Biochemist: The target is ribosome-binding factor A from Hyphomicrobiales: MSRQHHNGGEPSQRMLRVAELVRQVMSELLARGDINDPILTSHVISVPQVRMSPDLKLATIYVMPLGGKDVKEVVQALESHKKYLRGEISQKINMKFAPEIRFRADEAFQQGARIDEILNSDKVKRDTAQPDDEADPSA

The starting design is a 93-residue helical minibinder: DDDDDEKKRIKYYKRILYRLQKNIQYLSPEEAKAILELLNDDDDDEDRKYYYYYTEKQPDPARALTYFVMYLMKKGNEKKLKKLEKILDRLEQ

Predicted structure:
């Protein structure tokens, strides 16, 4: 194991633990509606993932509003409250200094109508209907 | 006021989502997958379609579970959300 910075391997255990703590605090803050912001109170917002920088100084918080609705507005609203949110995270993580935070849309999740198109494609239908053994005729 | 009913539904969904996301870090992949299967235990074709999509596209069962629950919320499937609530109650004991 190199004592130098290892380059793009697995996230460290410490990165994973801090990421999970940030994710939990953010999920709590968004779910309970403690932020007095009409955009944040009117949307159900998941926090599927947080990624820490290797030096633990930056947390990238991935968010997805229910139905993929108003994603840009939700991210902007979160950014407008980042100082407050960072303070809340710092207190609940019980660290001497909190990481800086930034918000991004969760791109790993396909939104709304796009998901419906993918799931209604002949490809998906054929996979569920065709792989079955045709030797057993329907009764 | 319809606005009050919508605020109550949003608050309810936020509470369930928070509880899920809090508990999910303690689930093994097998436990997350079992919860997913319990939530897809009927013959609803639409639910099965989204269950299939999320479990295929998300190799992490915990994230797949989160996405499927978000689908259930979007659909307004209160029956399955109540079932999830009972599962969460047991996990939090």
């Amino acid at each position: 194991m190199s004592r130098q910075h290892h380059n793009g391997g697995e996230p460290s255990q410490r990165m994973l633990r801090v990421a999970e703590l940030v994710r939990q605090v953010m999920s709590e803050l968004l779910a309970r509606g403690d932020i007095n912001d009409p955009i944040l109170t009117s949307h159900v917002i998941s926090v599927p993932q947080v990624r820490m920088s290797p030096d633990l100084k930056l947390a990238t918080i991935y968010v997805m509003p229910l139905g993929g609705k108003d994603v840009k507005e939700v991210v902007q609203a979160l950014e407008s409250h980042k100082k407050y949110l960072r303070g809340e995270i710092s207190q609940k993580i019980n660290m001497k200094f909190a990481p800086e935070i930034r918000f991004r849309a969760d791109e790993a999740f396909q939104q709304g109508a796009r998901i419906d198109e993918i799931l209604n494609s002949d490809k998906v239908k054929r996979d569920t209907a065709q792989p079955d053994d045709e030797a057993d005729p329907s009764a | 006021d319809d606005d009050d009913d919508e605020k109550k539904r949003i608050k309810y969904y936020k509470r369930i989502l928070y509880r899920l996301q809090k508990n999910i870090q303690y689930l093994s992949p097998e436990e997350a997958k079992a919860i997913l299967e319990l939530l897809n235990d009927d013959d609803d074709d639409e639910d099965r379609k989204y269950y299939y999509y999320y479990t295929e596209k998300q190799p992490d069962p915990a994230r797949a579970l989160t996405y499927f629950v978000m689908y259930l919320m979007k659909k307004g499937n209160e029956k399955k959300l109540k079932k999830l609530e009972k599962i969460l109650d047991r996990l939090e004991q």

Where does it sit?

Structural biologist: Its first, third and fourth helices cover the target's helix around Ser27, the stretch from Leu40 to Gln49, the loop at Leu66 and the region from Asp106 to Leu119. All structures and outcomes here are computed, not measured, with each effect judged by comparing predicted interfaces. Every trial mutates the best design so far, the parent sequence.

Biochemist: What does glutamine 21 to leucine do, in the binder's first helix?

Structural biologist: Predicted binding is sharply reduced. Gln21 hydrogen-bonds to the target's Ser27 and the backbone of Val47, whereas the leucine variant has no reliable placement. Leucine's side chain cannot make such bonds, which probably explains the loss.

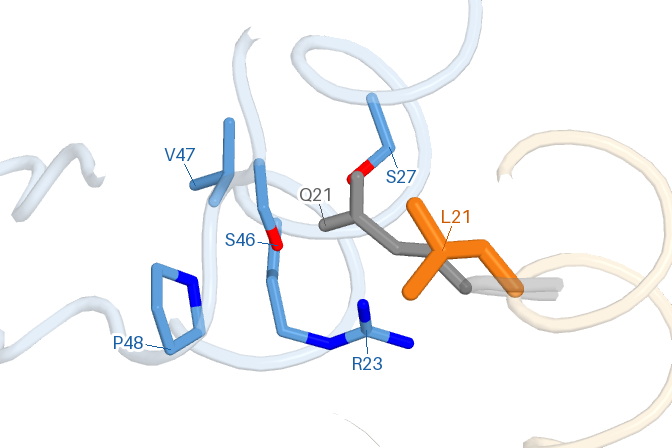
Glutamine 21 to leucine near Ser27 and Val47, with the old side chain gray, the new one orange and target residues blue. Each close-up shows one of several predicted models, with close polar atoms joined by dashes; some don't hold up in repeat predictions, and the text doesn't count them.

Biochemist: And arginine 63 to alanine, in the fourth helix?

Structural biologist: That is computed to be very unfavorable. Arg63 hydrogen-bonds to the target's Gln49. Alanine has neither the reach nor the polar tip, and the binder's position becomes uncertain.

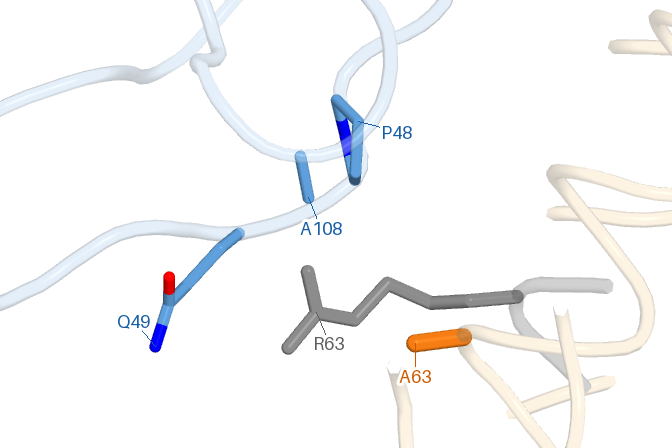
Arginine 63 to alanine, with the target's Pro48 and Gln49.

Biochemist: What about arginine 63 to phenylalanine?

Structural biologist: Predicted binding is reduced, though less severely, and the placement is again uncertain. Both replacements lack a hydrogen-bond donor for the target's Gln49, so bulk alone seems insufficient.

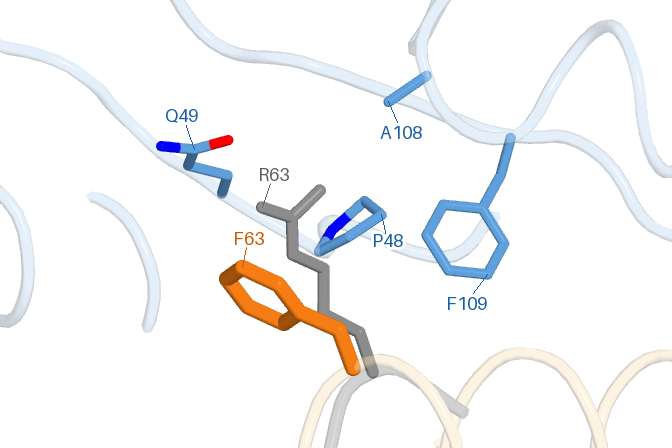
Arginine 63 to phenylalanine, with the target's Gln49 and Phe109.

Biochemist: How does glutamine 25 to glycine fare?

Structural biologist: Predicted binding is improved, and this becomes the parent sequence. Gln25 rests against the target's Gln24 and hydrogen-bonds to it, while glycine only grazes Glu20, Arg23 and Gln24. The contacts don't explain the gain, though removing the side chain might let the helices settle closer.

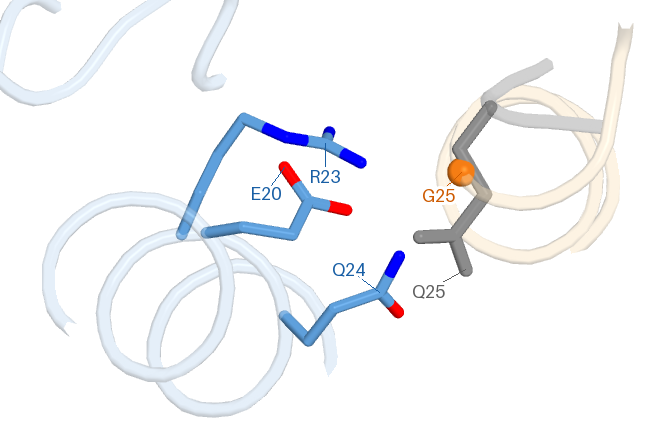
Glutamine 25 to glycine, with the target's Glu20, Arg23 and Gln24.

Biochemist: And lysine 22 to glutamate?

Structural biologist: The mutation is computed to be unfavorable. Lys22 only brushes the target's Gln24, and glutamate finds no lasting partner. Added packing elsewhere, against the target's Phe109 and Gln49, doesn't compensate. A negative charge may be unwelcome beside a target helix carrying Glu20 and Glu28.

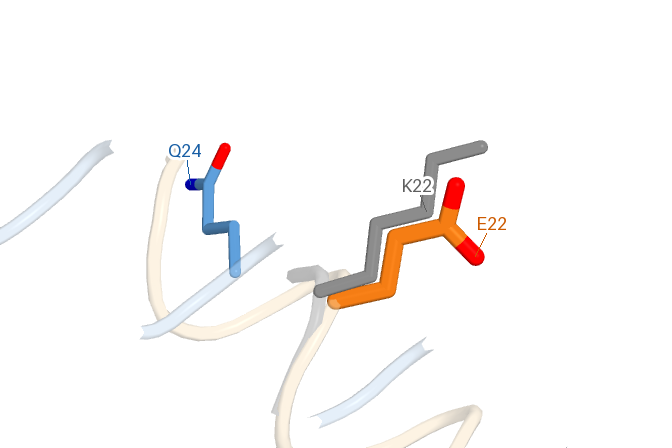
Lysine 22 to glutamate, with the target's Gln24.

Biochemist: Suppose it is lysine 22 to tyrosine instead?

Structural biologist: Predicted binding is essentially unchanged, so lysine stays. Tyrosine skims the target's Gln24 just as lysine does. The positive charge looks dispensable, suggesting that glutamate's problem is its own charge.

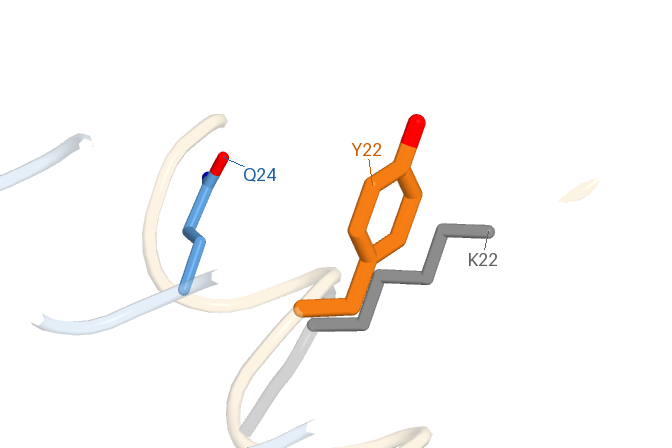
Lysine 22 to tyrosine, with the target's Gln24.

Biochemist: What comes of isoleucine 24 to valine?

Structural biologist: It is computed to be favorable and joins Gly25 in the parent sequence. Either side chain makes only glancing contact with the target's Arg23, but the binder's Arg63 now packs against Gln49. The benefit may be indirect, through a small adjustment in fit.

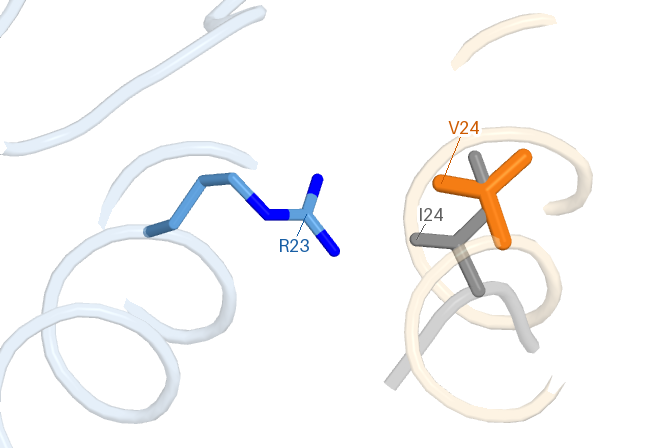
Isoleucine 24 to valine, with the target's Arg23.

Biochemist: In the third helix, what about tyrosine 54 to glutamate?

Structural biologist: Predicted binding is reduced. Tyr54 lies against the target's Phe109 and Ile115, and glutamate holds no consistent contact. That hydrophobic patch presumably suits a ring better than a charge.

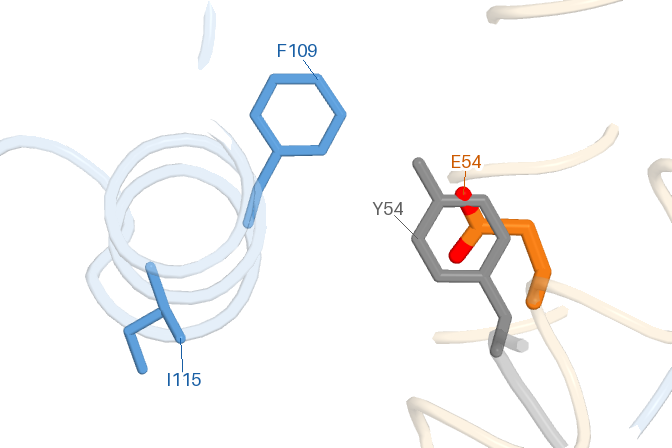
Tyrosine 54 to glutamate, with the target's Phe109 and Ile115.

Biochemist: And tyrosine 13 to leucine?

Structural biologist: This leaves predicted binding about the same, and tyrosine is retained. Tyr13 touches the target's Val44 and Leu66, while leucine reaches only Val44. Hydrophobic cover for Val44 appears to be enough.

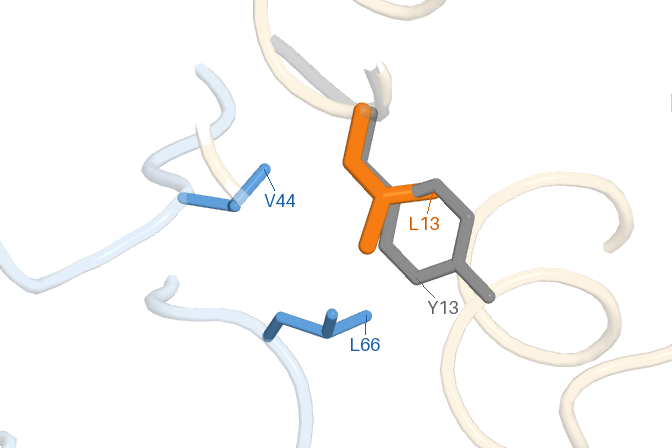
Tyrosine 13 to leucine, with the target's Val44 and Leu66.

Biochemist: What happens with methionine 70 to valine?

Structural biologist: Predicted binding is greatly reduced. Met70 packs against the target's Ser46 and Leu66, but valine meets Met64 and Phe109 instead. The binder also loses hydrogen bonds from Gln21 to Ser27 and from Lys22's backbone to Gln24, along with Tyr67's packing on Phe109. A short, branched side chain seems to unsettle the wider interface.

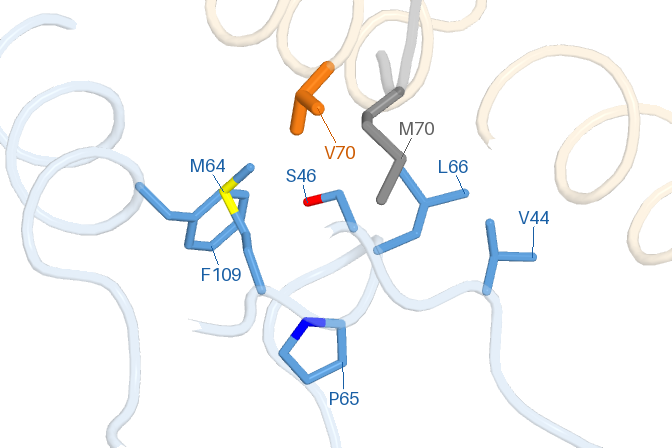
Methionine 70 to valine, with the target's Ser46, Met64, Leu66 and Phe109.

Biochemist: How about tyrosine 67 to histidine?

Structural biologist: That one is computed to be unfavorable. Tyr67 nestles among the target's Pro48, Asp106 and Phe109 and hydrogen-bonds to Asp106. With histidine the binder shifts, and the ring touches Ala108 and Phe109. It is probably too short to replace the hydroxyl's bond.

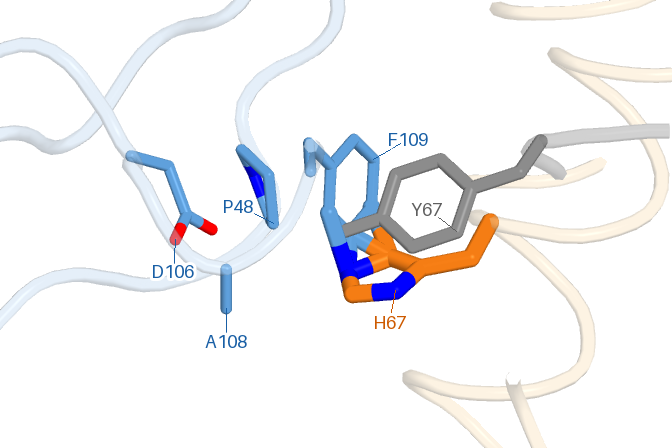
Tyrosine 67 to histidine, with the target's Pro48, Asp106, Ala108 and Phe109.

Biochemist: And tyrosine 53 to glutamate?

Structural biologist: Predicted binding is reduced. Packing against the target's Ile115 gives way to a salt bridge with Arg114. The binder moves, bringing its Lys74 onto the target's Leu119 and its Glu46 near the like-charged Asp122. The salt bridge apparently cannot repay the lost packing and possible repulsion.

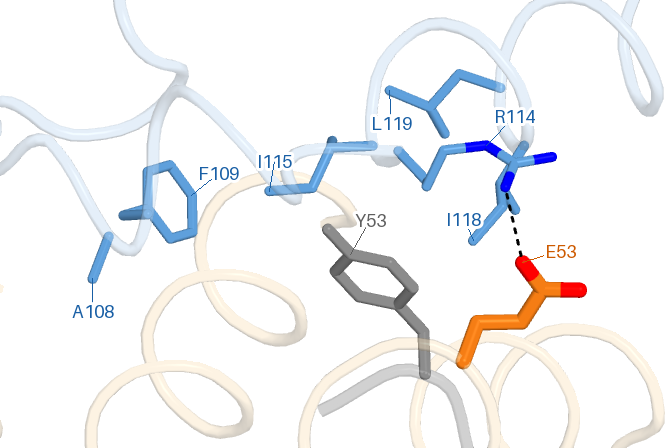
Tyrosine 53 to glutamate, with the target's Arg114, Ile115 and Leu119.

Biochemist: What does threonine 66 to isoleucine give?

Structural biologist: Improved predicted binding, so the parent sequence now carries Ile66 too. Threonine scarcely reaches the target's Ser46, whereas isoleucine packs against Pro48. A larger, nonpolar side chain is a plausible match for the proline ring.

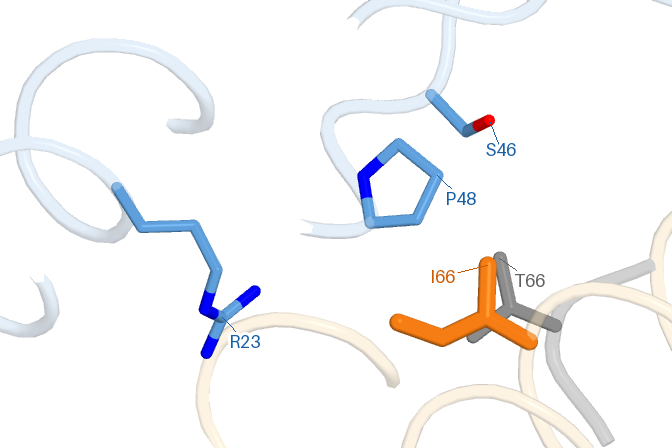
Threonine 66 to isoleucine, with the target's Ser46 and Pro48.

Biochemist: Back in the first helix, leucine 17 to serine?

Structural biologist: It is computed to be strongly unfavorable. Leu17 packs against the target's Ser46. Serine hydrogen-bonds to that residue instead, and the binder's Gln21 loses its backbone bond to Gln24. Filling the space seems to matter more than pairing hydroxyls.

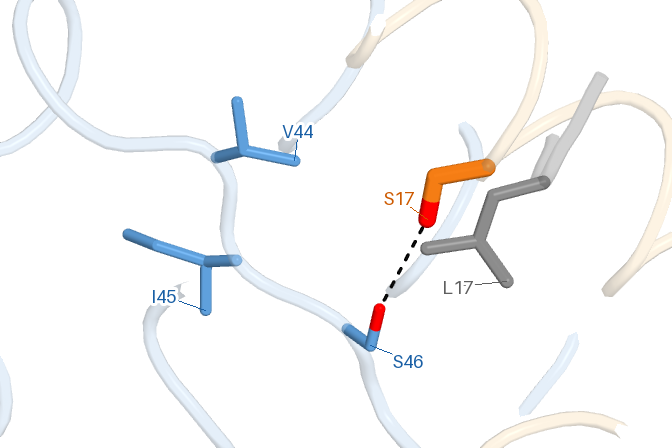
Leucine 17 to serine, with the target's Val44, Ile45 and Ser46.

Biochemist: What about methionine 70 to valine with Ile66 in place?

Structural biologist: Again, predicted binding is greatly reduced. Valine hardly reaches the target's Ser46, Met64 and Leu66, and the backbone bond from the binder's Gln21 to Gln24 disappears. In both backgrounds, methionine's length appears to count.

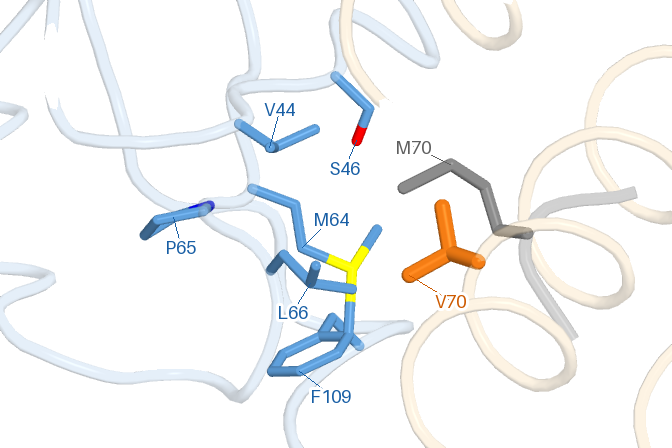
Methionine 70 to valine, with the target's Ser46, Met64 and Leu66.

Biochemist: And lysine 14 to leucine?

Structural biologist: The swap is computed to be unfavorable. Lys14 hydrogen-bonds to the backbone of the target's Leu40 and Thr41 and leans on Val44. Leucine keeps Val44 and adds Ala31, but cannot donate to those carbonyls, the likely cost. The binder's Tyr54 gains a bond to Gln110's backbone, while Gln21 loses its bond to Gln24.

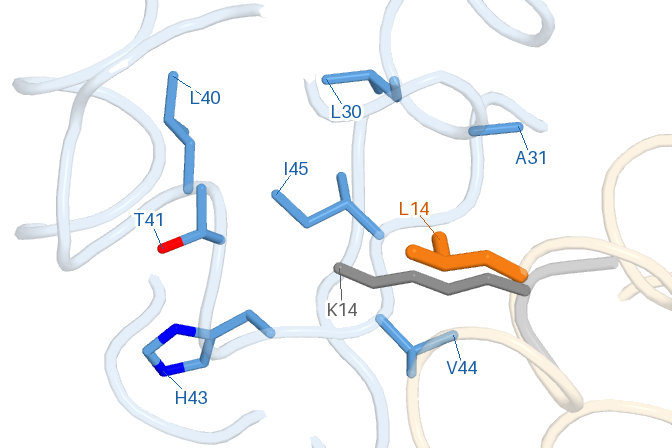
Lysine 14 to leucine, with the target's Ala31, Leu40, Thr41 and Val44.

Biochemist: How does isoleucine 10 to valine compare?

Structural biologist: Predicted binding is practically unchanged, and isoleucine stays. Ile10 packs against the target's Ser42 and Val44, while valine merely brushes them and Thr41. This contact seems to contribute little.

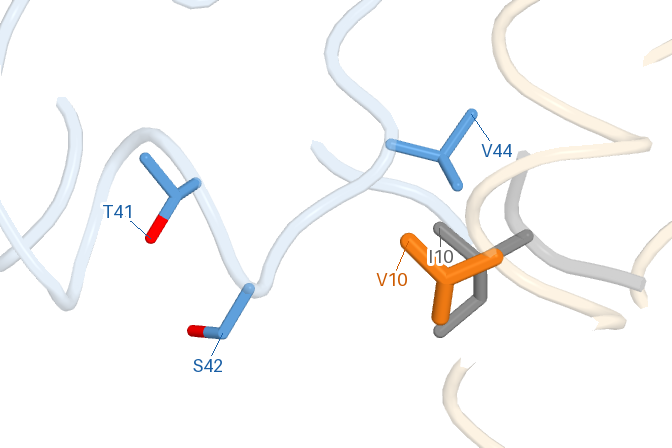
Isoleucine 10 to valine, with the target's Thr41, Ser42 and Val44.

Biochemist: Which design is best overall?

Structural biologist: The one combining glutamine 25 to glycine, isoleucine 24 to valine and threonine 66 to isoleucine. Its interface is confidently modelled, and its predicted binding is greatly improved over the start.

Its sequence is: DDDDDEKKRIKYYKRILYRLQKNVGYLSPEEAKAILELLNDDDDDEDRKYYYYYTEKQPDPARALIYFVMYLMKKGNEKKLKKLEKILDRLEQ

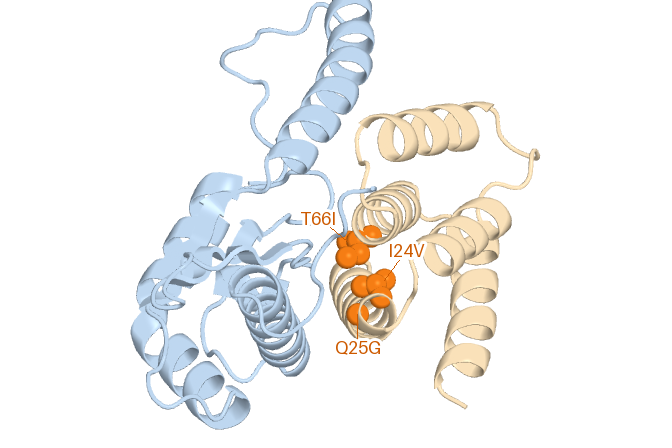
The final complex, with the target pale blue, the binder pale orange and the side chains that differ from the start as orange spheres.

Biochemist: So what does this target want from a binder?

Structural biologist: The predictions favor hydrophobic packing framed by well-placed hydrogen bonds. The binder's Gln21 supplies an amide for the target's Ser27 and Val47 backbone, Arg63 a long donor for Gln49, Lys14 an amine for the Leu40 and Thr41 backbone, and Tyr67 a hydroxyl for Asp106.

For packing, they favor the binder's Leu17 and Met70 over the target's Ser46, with Met70 also reaching Leu66, and Ile66 against Pro48. Tyrosines at 53 and 54 suit the target's hydrophobic patch around Ile115. Smaller residues do better at binder positions 24 and 25, while 10, 13 and 22 tolerate some variation.

They disfavor glutamate at 22, 53 or 54, shortening the side chains at 17, 67 or 70, and nonpolar replacements at 14, 21 or 63. A new hydrogen bond or salt bridge is not expected to help here when it costs existing packing.